Researcher: How does a small helical binder settle onto a site where acidic and basic side chains lie among aromatic rings, mostly on loops? The target is a bacterial glycosyl hydrolase, and the design is a 72-residue minibinder.

Target sequence: MHGRLLCMIFLGIIAANFAQNSAMAEEYSAYLMAYFGPEEKLHYAWSHDACNWTALNNGRPVWSPPFVRDPFINRVNGKFHLVHTTGWTGTTIGHWESDDLIHWEGGEIQVVDASKQKCWAPEFFHCDIEDVFYVFWASMHEDNHHAMYYLKTRDWKNIKPGDSAVFFNIGIHDIDLTIVQHNGTYYAFHKPGDVDDRMGNRLSTSSSLDPAADSFAKDGHGKVVFADETKPTEGPQVIQLIGQQKWHVYGDPFHAPLEAWETTDFSAFRKITVQTPQGAKHCSVIPITQSELDALLARYPAD

Starting binder: SKLEKISEDFMEKIFKKLEEDEIDEDDLDDILEEFKDLLKENNEDGNKNEVTGLYKDFEDMLYDEFEKKEFQ

Modelled complex:
């Protein structure tokens, strides 16, 4: 190969990779909180620091009429996915897709038969290697306690009750599962408890999302990691700070303002001060771009 | 189940009182303790998990419905 041709091919590869990386980099510059309040509708708030939150739409719902509890939003392959609790009872979860966080297309998906009803606080983890969603929620299990159930889907189509299985079961009531991955470990925050001991949010780990390979249940009811809870918290939610090896973990102390902790390693947790929208409950937090924030502020203006 | 029936009847009674403004914030703990005692007393099979599930369902609904009225 002639040296000029090799130089042009090499420069072309470097320039294409640099241009591709540059074209992908509208940087995240803010955070979005999706939450619900007493009216059981979707709300938004935004923040620069994931500590001090400003409600969109003057604290009114940003989306009606759908019933929304426990909203979870995440970005997968350039598209936003929303899942949520559809009611106190029933066999469905909500699933919706959006390009802009403003216009949602979707509906309810039946994920269990009536024997496993009360499908609470659904979330998902997208495995990039498999290109598959792990979709999970808490459902009624034997003896009427909630256990963690899941299914796998690539495209959210043709889901049937038979696709679901136990994700993990710690032998007592357990709800509000959220999962993050760091350095090959999956960290699950979840809320065990019983009528005699509310317990609060706990941390369990696994090396795999496949429950046949490893299970969060190996950690029993999970590790106590949150110091100085006002009350035992539920509804855990994790956000990695933009450009940092640092996470904020939110907890819902039930009938009180949200509380949060920071960690750099999921071993040590330090309580931090947060200011959240009035009435905000179990939330979901993601990073967003300035363009996305500007569009949300234009659509859902504050006073 | 019998516990589910008991739970439904209790919830109906309490939510009717809530609609009629007969329940204050100070009443909520007493209502929840009454409900817990009712479930435990009627738990013939000794199934703590069923009691826990029904109690948690009611606790969440009670506080949410109370907050809904206060928010309005």

Modeller: It has to match both charge and shape, here mainly through helix 3. All structures, and all verdicts on whether a mutation strengthens, weakens or maintains binding, are computed rather than measured. Each mutant is compared with the template, the best design so far.

Researcher: What does E4N do? Glu4, in the binder's helix 1, only grazes target Asn144.

Modeller: Predicted affinity is about the same, so the template stays. The new amide is just as marginal a contact, suggesting that the charge matters little here.

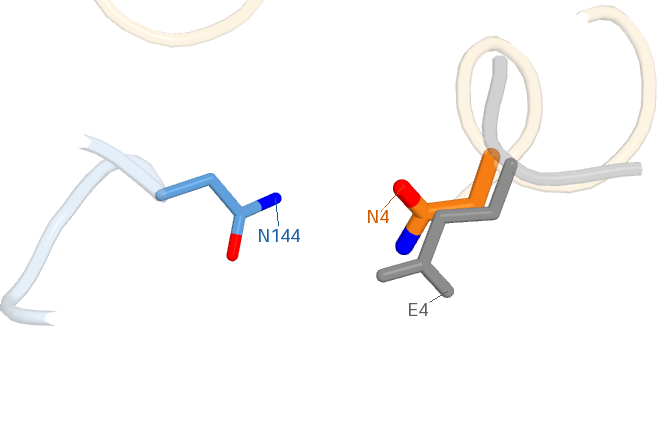
E4N near target Asn144, with the old side chain gray, the new one orange and the target blue. Each close-up shows one of several predicted models, with close polar atoms joined by dashes; the discussion ignores those that don't recur across predictions.

Researcher: And T52V? Thr52, in helix 3, rests against target His173 and Asp194 and hydrogen-bonds to the backbone of Val195.

Modeller: This mutant is predicted to bind worse and is dropped. It has no reliable modelled placement, so its contacts are unknown. Valine is similar in size but lacks the hydroxyl, which points to that hydrogen bond as a likely anchor.

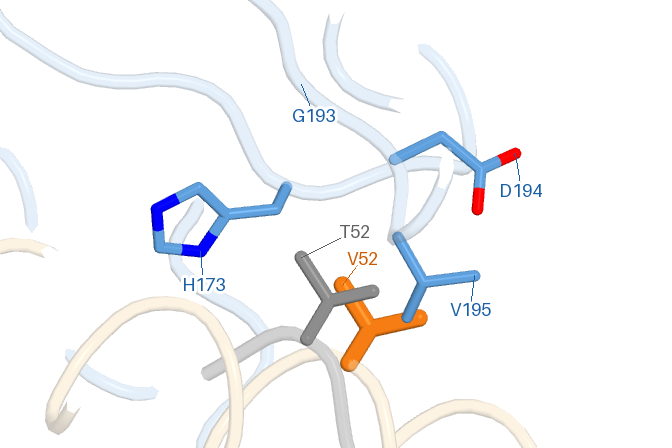
T52V with target His173, Asp194 and Val195.

Researcher: Binder Lys56, a turn further along, touches target His173 and lies near Arg198. What about K56F?

Modeller: Predicted affinity increases, and this becomes the template. Phe56 lies against target His173, Gly193, Asp194 and Arg198, while binder Lys48 gains contact with target Val195. The mutation probably relieves repulsion between positive charges while supplying a nonpolar surface.

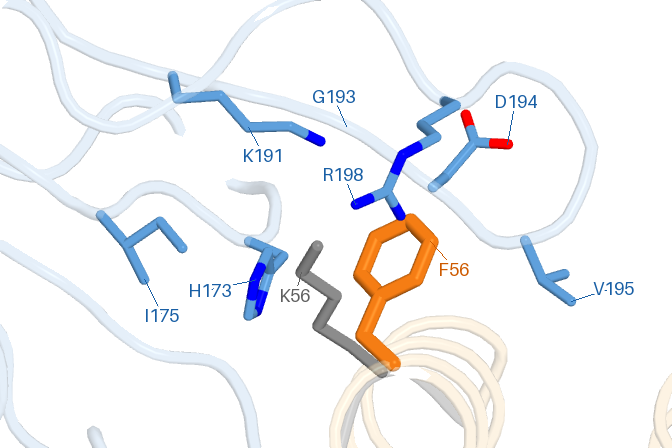
K56F with target His173, Gly193, Asp194 and Arg198.

Researcher: F56M/E59K replaces that ring along with Glu59 in helix 3, which forms a salt bridge with target Arg198 and touches Phe254. How does it fare?

Modeller: Predicted affinity decreases, so neither mutation is kept. Met56 retains only target His173 and Gly193, and Lys59 still touches Phe254 but puts a positive charge beside Arg198. Binder Lys48 loses target Asp194 and Val195, though hydrogen bonds appear elsewhere. The charge reversal is a plausible cause, but the two effects cannot be separated.

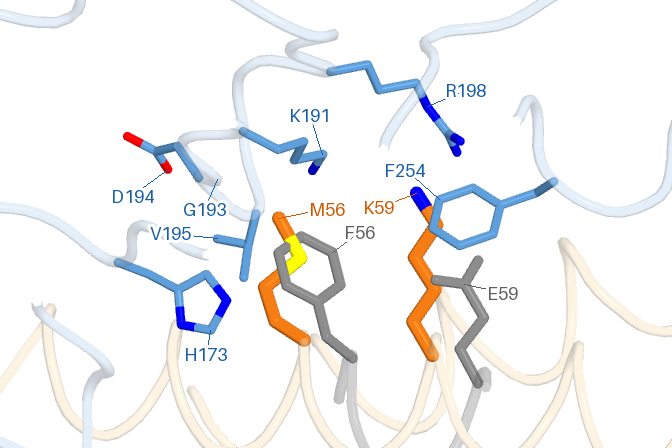
F56M/E59K with target His173, Gly193, Arg198 and Phe254.

Researcher: What of N47D/D60Y? Asn47, in a binder loop, brushes target Asp143 and Asn144. Asp60, in helix 3, touches target Trp88 and sits near Glu234.

Modeller: The pair is predicted to bind better, and both are carried forward. Asp47 hydrogen-bonds to target Asn144. Tyr60 meets target Trp88, Phe254 and Glu234, hydrogen-bonding to that glutamate. Binder Asn49 also trades its hydrogen bonds to target His145 and Gly171 for one to the Asp143 backbone. Replacing a repelled acid with an aromatic hydrogen-bond donor may help, though neither mutation can take sole credit.

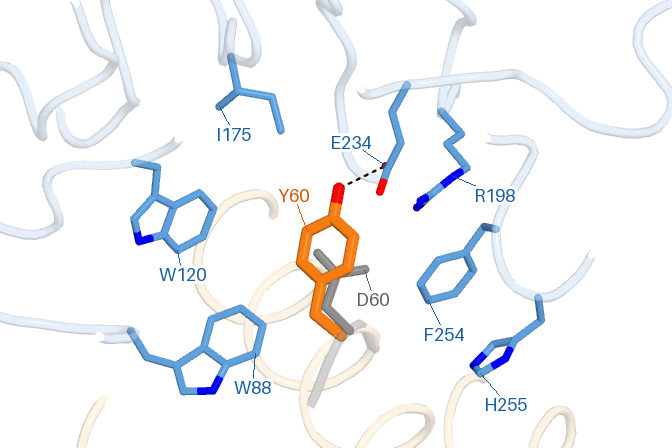
D60Y with target Trp88, Glu234 and Phe254.

Researcher: Binder Phe56 contacts target His173, Gly193, Asp194 and Arg198. What happens with F56L?

Modeller: Predicted binding hardly changes, and Phe56 stays. Leu56 touches only target His173, while binder Tyr60 picks up target Ile175. The ring's extra contacts thus seem dispensable, and the earlier gain may owe more to replacing lysine with something uncharged and hydrophobic.

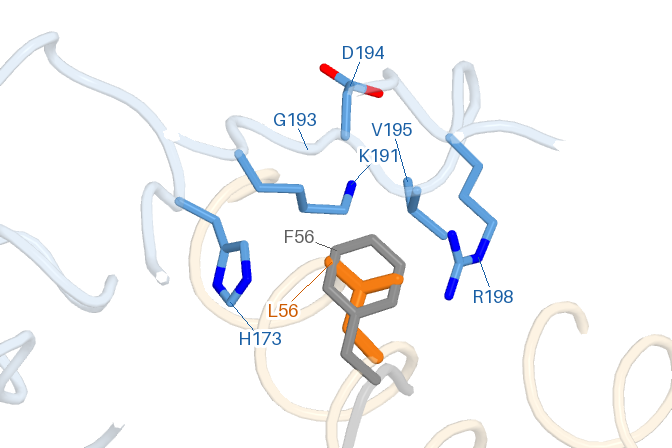
F56L with target His173, Gly193, Asp194 and Arg198.

Researcher: And N49G? Asn49, early in helix 3, hydrogen-bonds to the backbone of target Asp143 and leans on Asn144 and His145.

Modeller: It is predicted to bind worse, so Asn49 remains. Glycine scarcely reaches those residues, and binder Lys48 loses its packing against target Asp196. The missing side chain probably explains this, and glycine's flexibility may also loosen the helix.

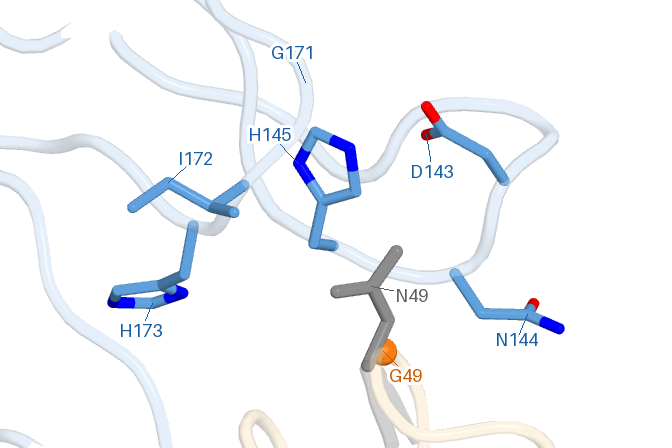
N49G with target Asp143, Asn144 and His145.

Researcher: Asp64, in helix 3, forms salt bridges with target Arg69 and Lys281, close to target Glu40. Does D64E matter?

Modeller: Predicted affinity holds about level, and the template is unchanged. Glu64 still pairs with target Arg69 near Glu40, losing the Lys281 bridge but touching Trp88. Those changes may offset each other.

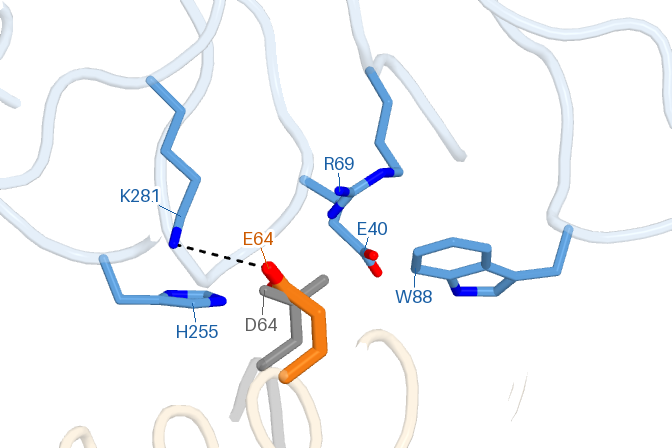
D64E with target Glu40, Arg69, Trp88 and Lys281.

Researcher: Glu50, near the start of helix 3, makes only glancing contact with target Asn144. What does E50L give?

Modeller: An increase in predicted affinity, so Leu50 joins the template. It settles against target Asn144, and binder Lys40 gains contact with target Val195. Closer packing is a likely reason, since even a polar residue offers surface for a nonpolar neighbour.

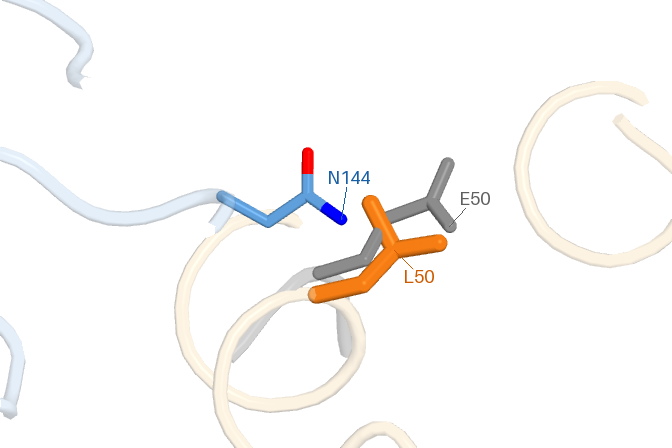
E50L with target Asn144.

Researcher: At the other end of that helix, Phe71 rests on target Pro38. How about F71M?

Modeller: The mutant is predicted to bind about equally well and is not adopted. Methionine touches the same proline, so either nonpolar side chain seems adequate.

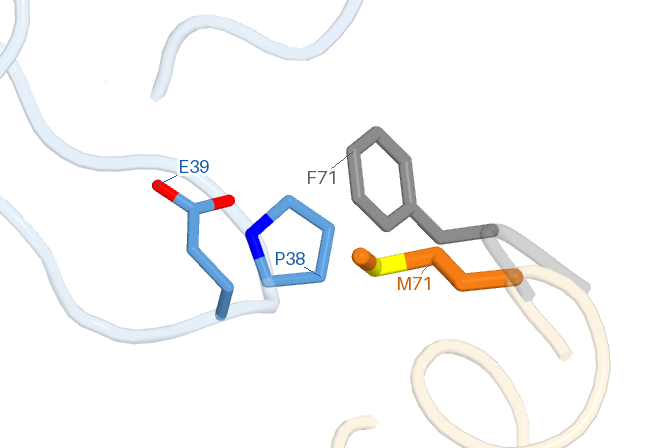
F71M with target Pro38 and Glu39.

Researcher: And F66Y? Phe66, in helix 3, has no consistent contact with the target in this template.

Modeller: There is no real shift in predicted affinity, so Phe66 is retained. Tyrosine makes no lasting contact either, and its hydroxyl apparently finds no partner on the target.

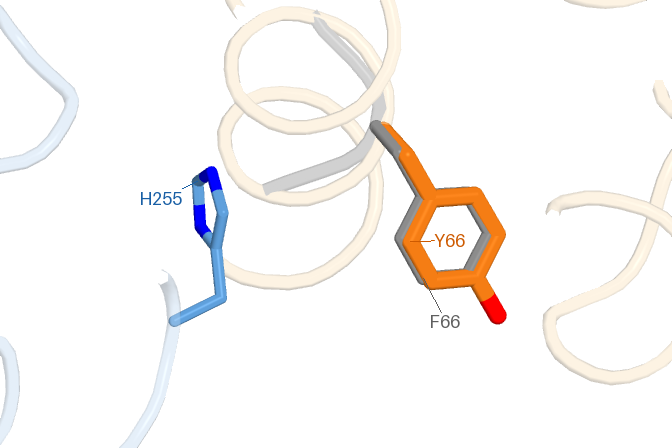
F66Y with target His255.

Researcher: Glu34, in the binder's helix 2, also lacks a regular partner on the target. What follows from E34D?

Modeller: Predicted binding is much the same, and the template stands. Asp34 likewise stays off the interface, where shortening a side chain without changing its charge would be expected to do little.

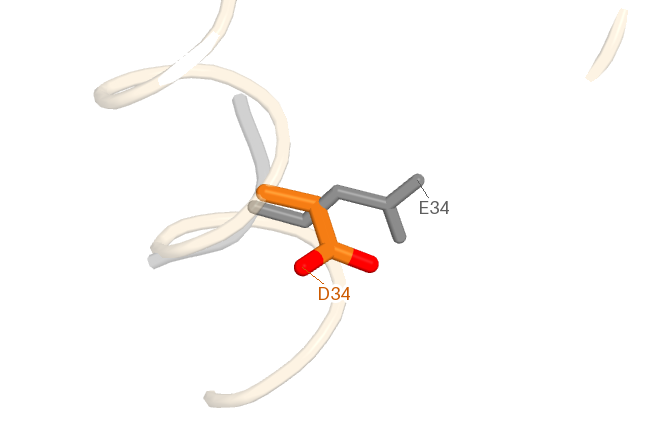
E34D, with no target residue near enough to draw.

Researcher: Glu67, in helix 3, lies against target Pro38 and His255 and forms a salt bridge with Lys281. What about E67F?

Modeller: Predicted affinity is essentially unchanged, and Glu67 stays. Phe67 keeps only the contact with target His255. The contacts don't explain why losing the others costs so little.

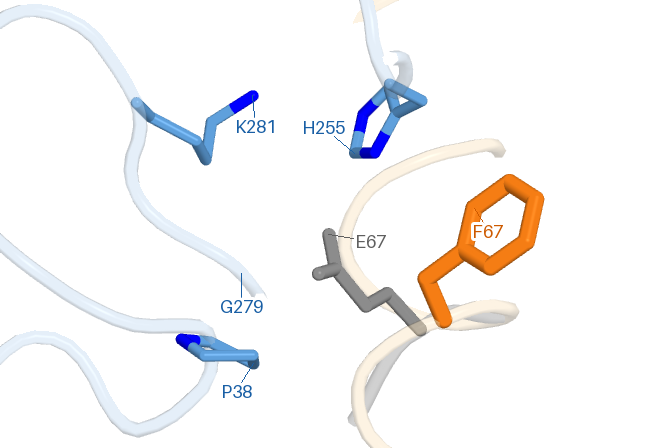
E67F with target Pro38, His255 and Lys281.

Researcher: Binder Glu59 still pairs with target Arg198 and touches Phe254. What does E59M do?

Modeller: This mutant is predicted to bind better and becomes the template. Met59 lies along target Arg198 with no salt bridge. In helix 2, binder Glu25 and Leu28 now reach target His255, Glu25 with a hydrogen bond. A salt bridge can be worth little once its charges shed water, so nonpolar packing and the added contacts may outweigh it.

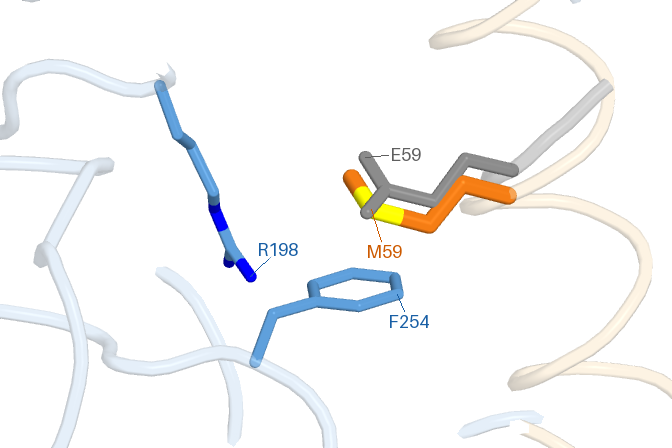
E59M with target Arg198 and Phe254.

Researcher: And Y63S? Tyr63, in helix 3, sits against target Phe254 and His255.

Modeller: Predicted affinity decreases, so Tyr63 is kept. Ser63 still touches target Phe254 and hydrogen-bonds to His255. Binder Met59 gains contact with target Phe254, but binder Phe66 loses a contact with His255 that it has in the current template. A small polar group probably cannot replace the ring's broad surface.

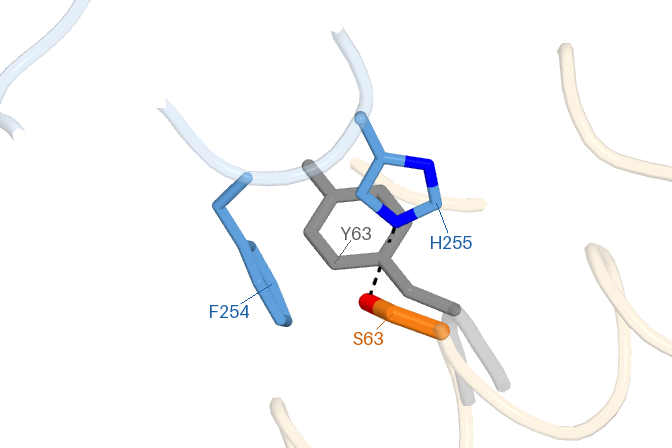
Y63S with target Phe254 and His255.

Researcher: Binder Tyr60 touches target Trp88, Phe254 and Glu234, with a hydrogen bond to the glutamate. How does Y60I fare?

Modeller: It is predicted to bind worse and is set aside. Ile60 keeps target Trp88 and Phe254 but loses Glu234. Binder Met59 gains target Phe254, while binder Lys48 loses packing against target Asp194. Hydrophobicity alone seems insufficient here, and tyrosine's reach and hydroxyl probably matter.

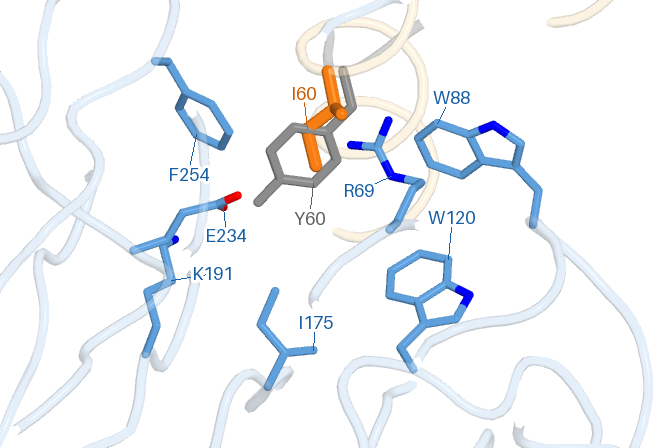
Y60I with target Trp88, Glu234 and Phe254.

Researcher: Which design is best overall?

Modeller: The one carrying N47D/E50L/K56F/E59M/D60Y. It is predicted to bind far better than the start, and its interface is modelled with confidence.

Final binder: SKLEKISEDFMEKIFKKLEEDEIDEDDLDDILEEFKDLLKENNEDGDKNLVTGLYFDFMYMLYDEFEKKEFQ

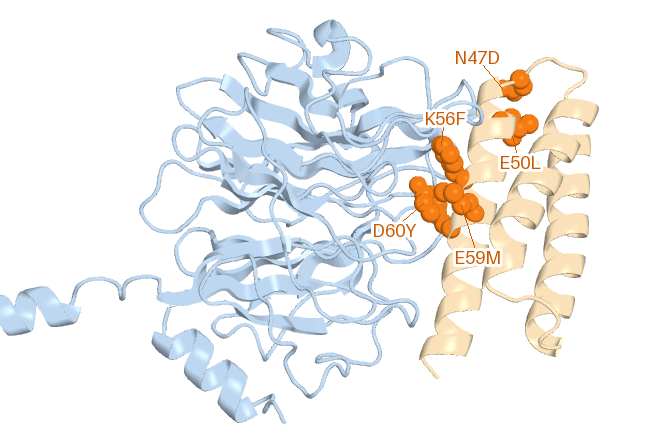
The final complex, with the target pale blue, the binder pale orange and the side chains that differ from the start as orange spheres.

Researcher: What does this target want from a binder, then?

Modeller: The predictions favor a helix 3 that combines hydrophobic packing with well-placed hydrogen bonds. On the binder, that means leucine at 50 against target Asn144, phenylalanine or leucine at 56 against His173, and methionine at 59 along Arg198. Tyrosine suits position 60, reaching target Trp88, Glu234 and Phe254, and position 63, covering Phe254 and His255. Binder Asn49 and Thr52 supply hydrogen bonds to the target's backbone. Binder Asp47 adds one to target Asn144, though its separate value is unknown, and either acid serves at 64 beside target Arg69.

The predictions argue against removing the polar groups at binder positions 49 and 52 or shrinking the tyrosines at 60 and 63, and probably against placing like charges beside target Arg198 or Glu234. They are largely indifferent to the mutations tried at binder positions 4, 34, 66, 67 and 71.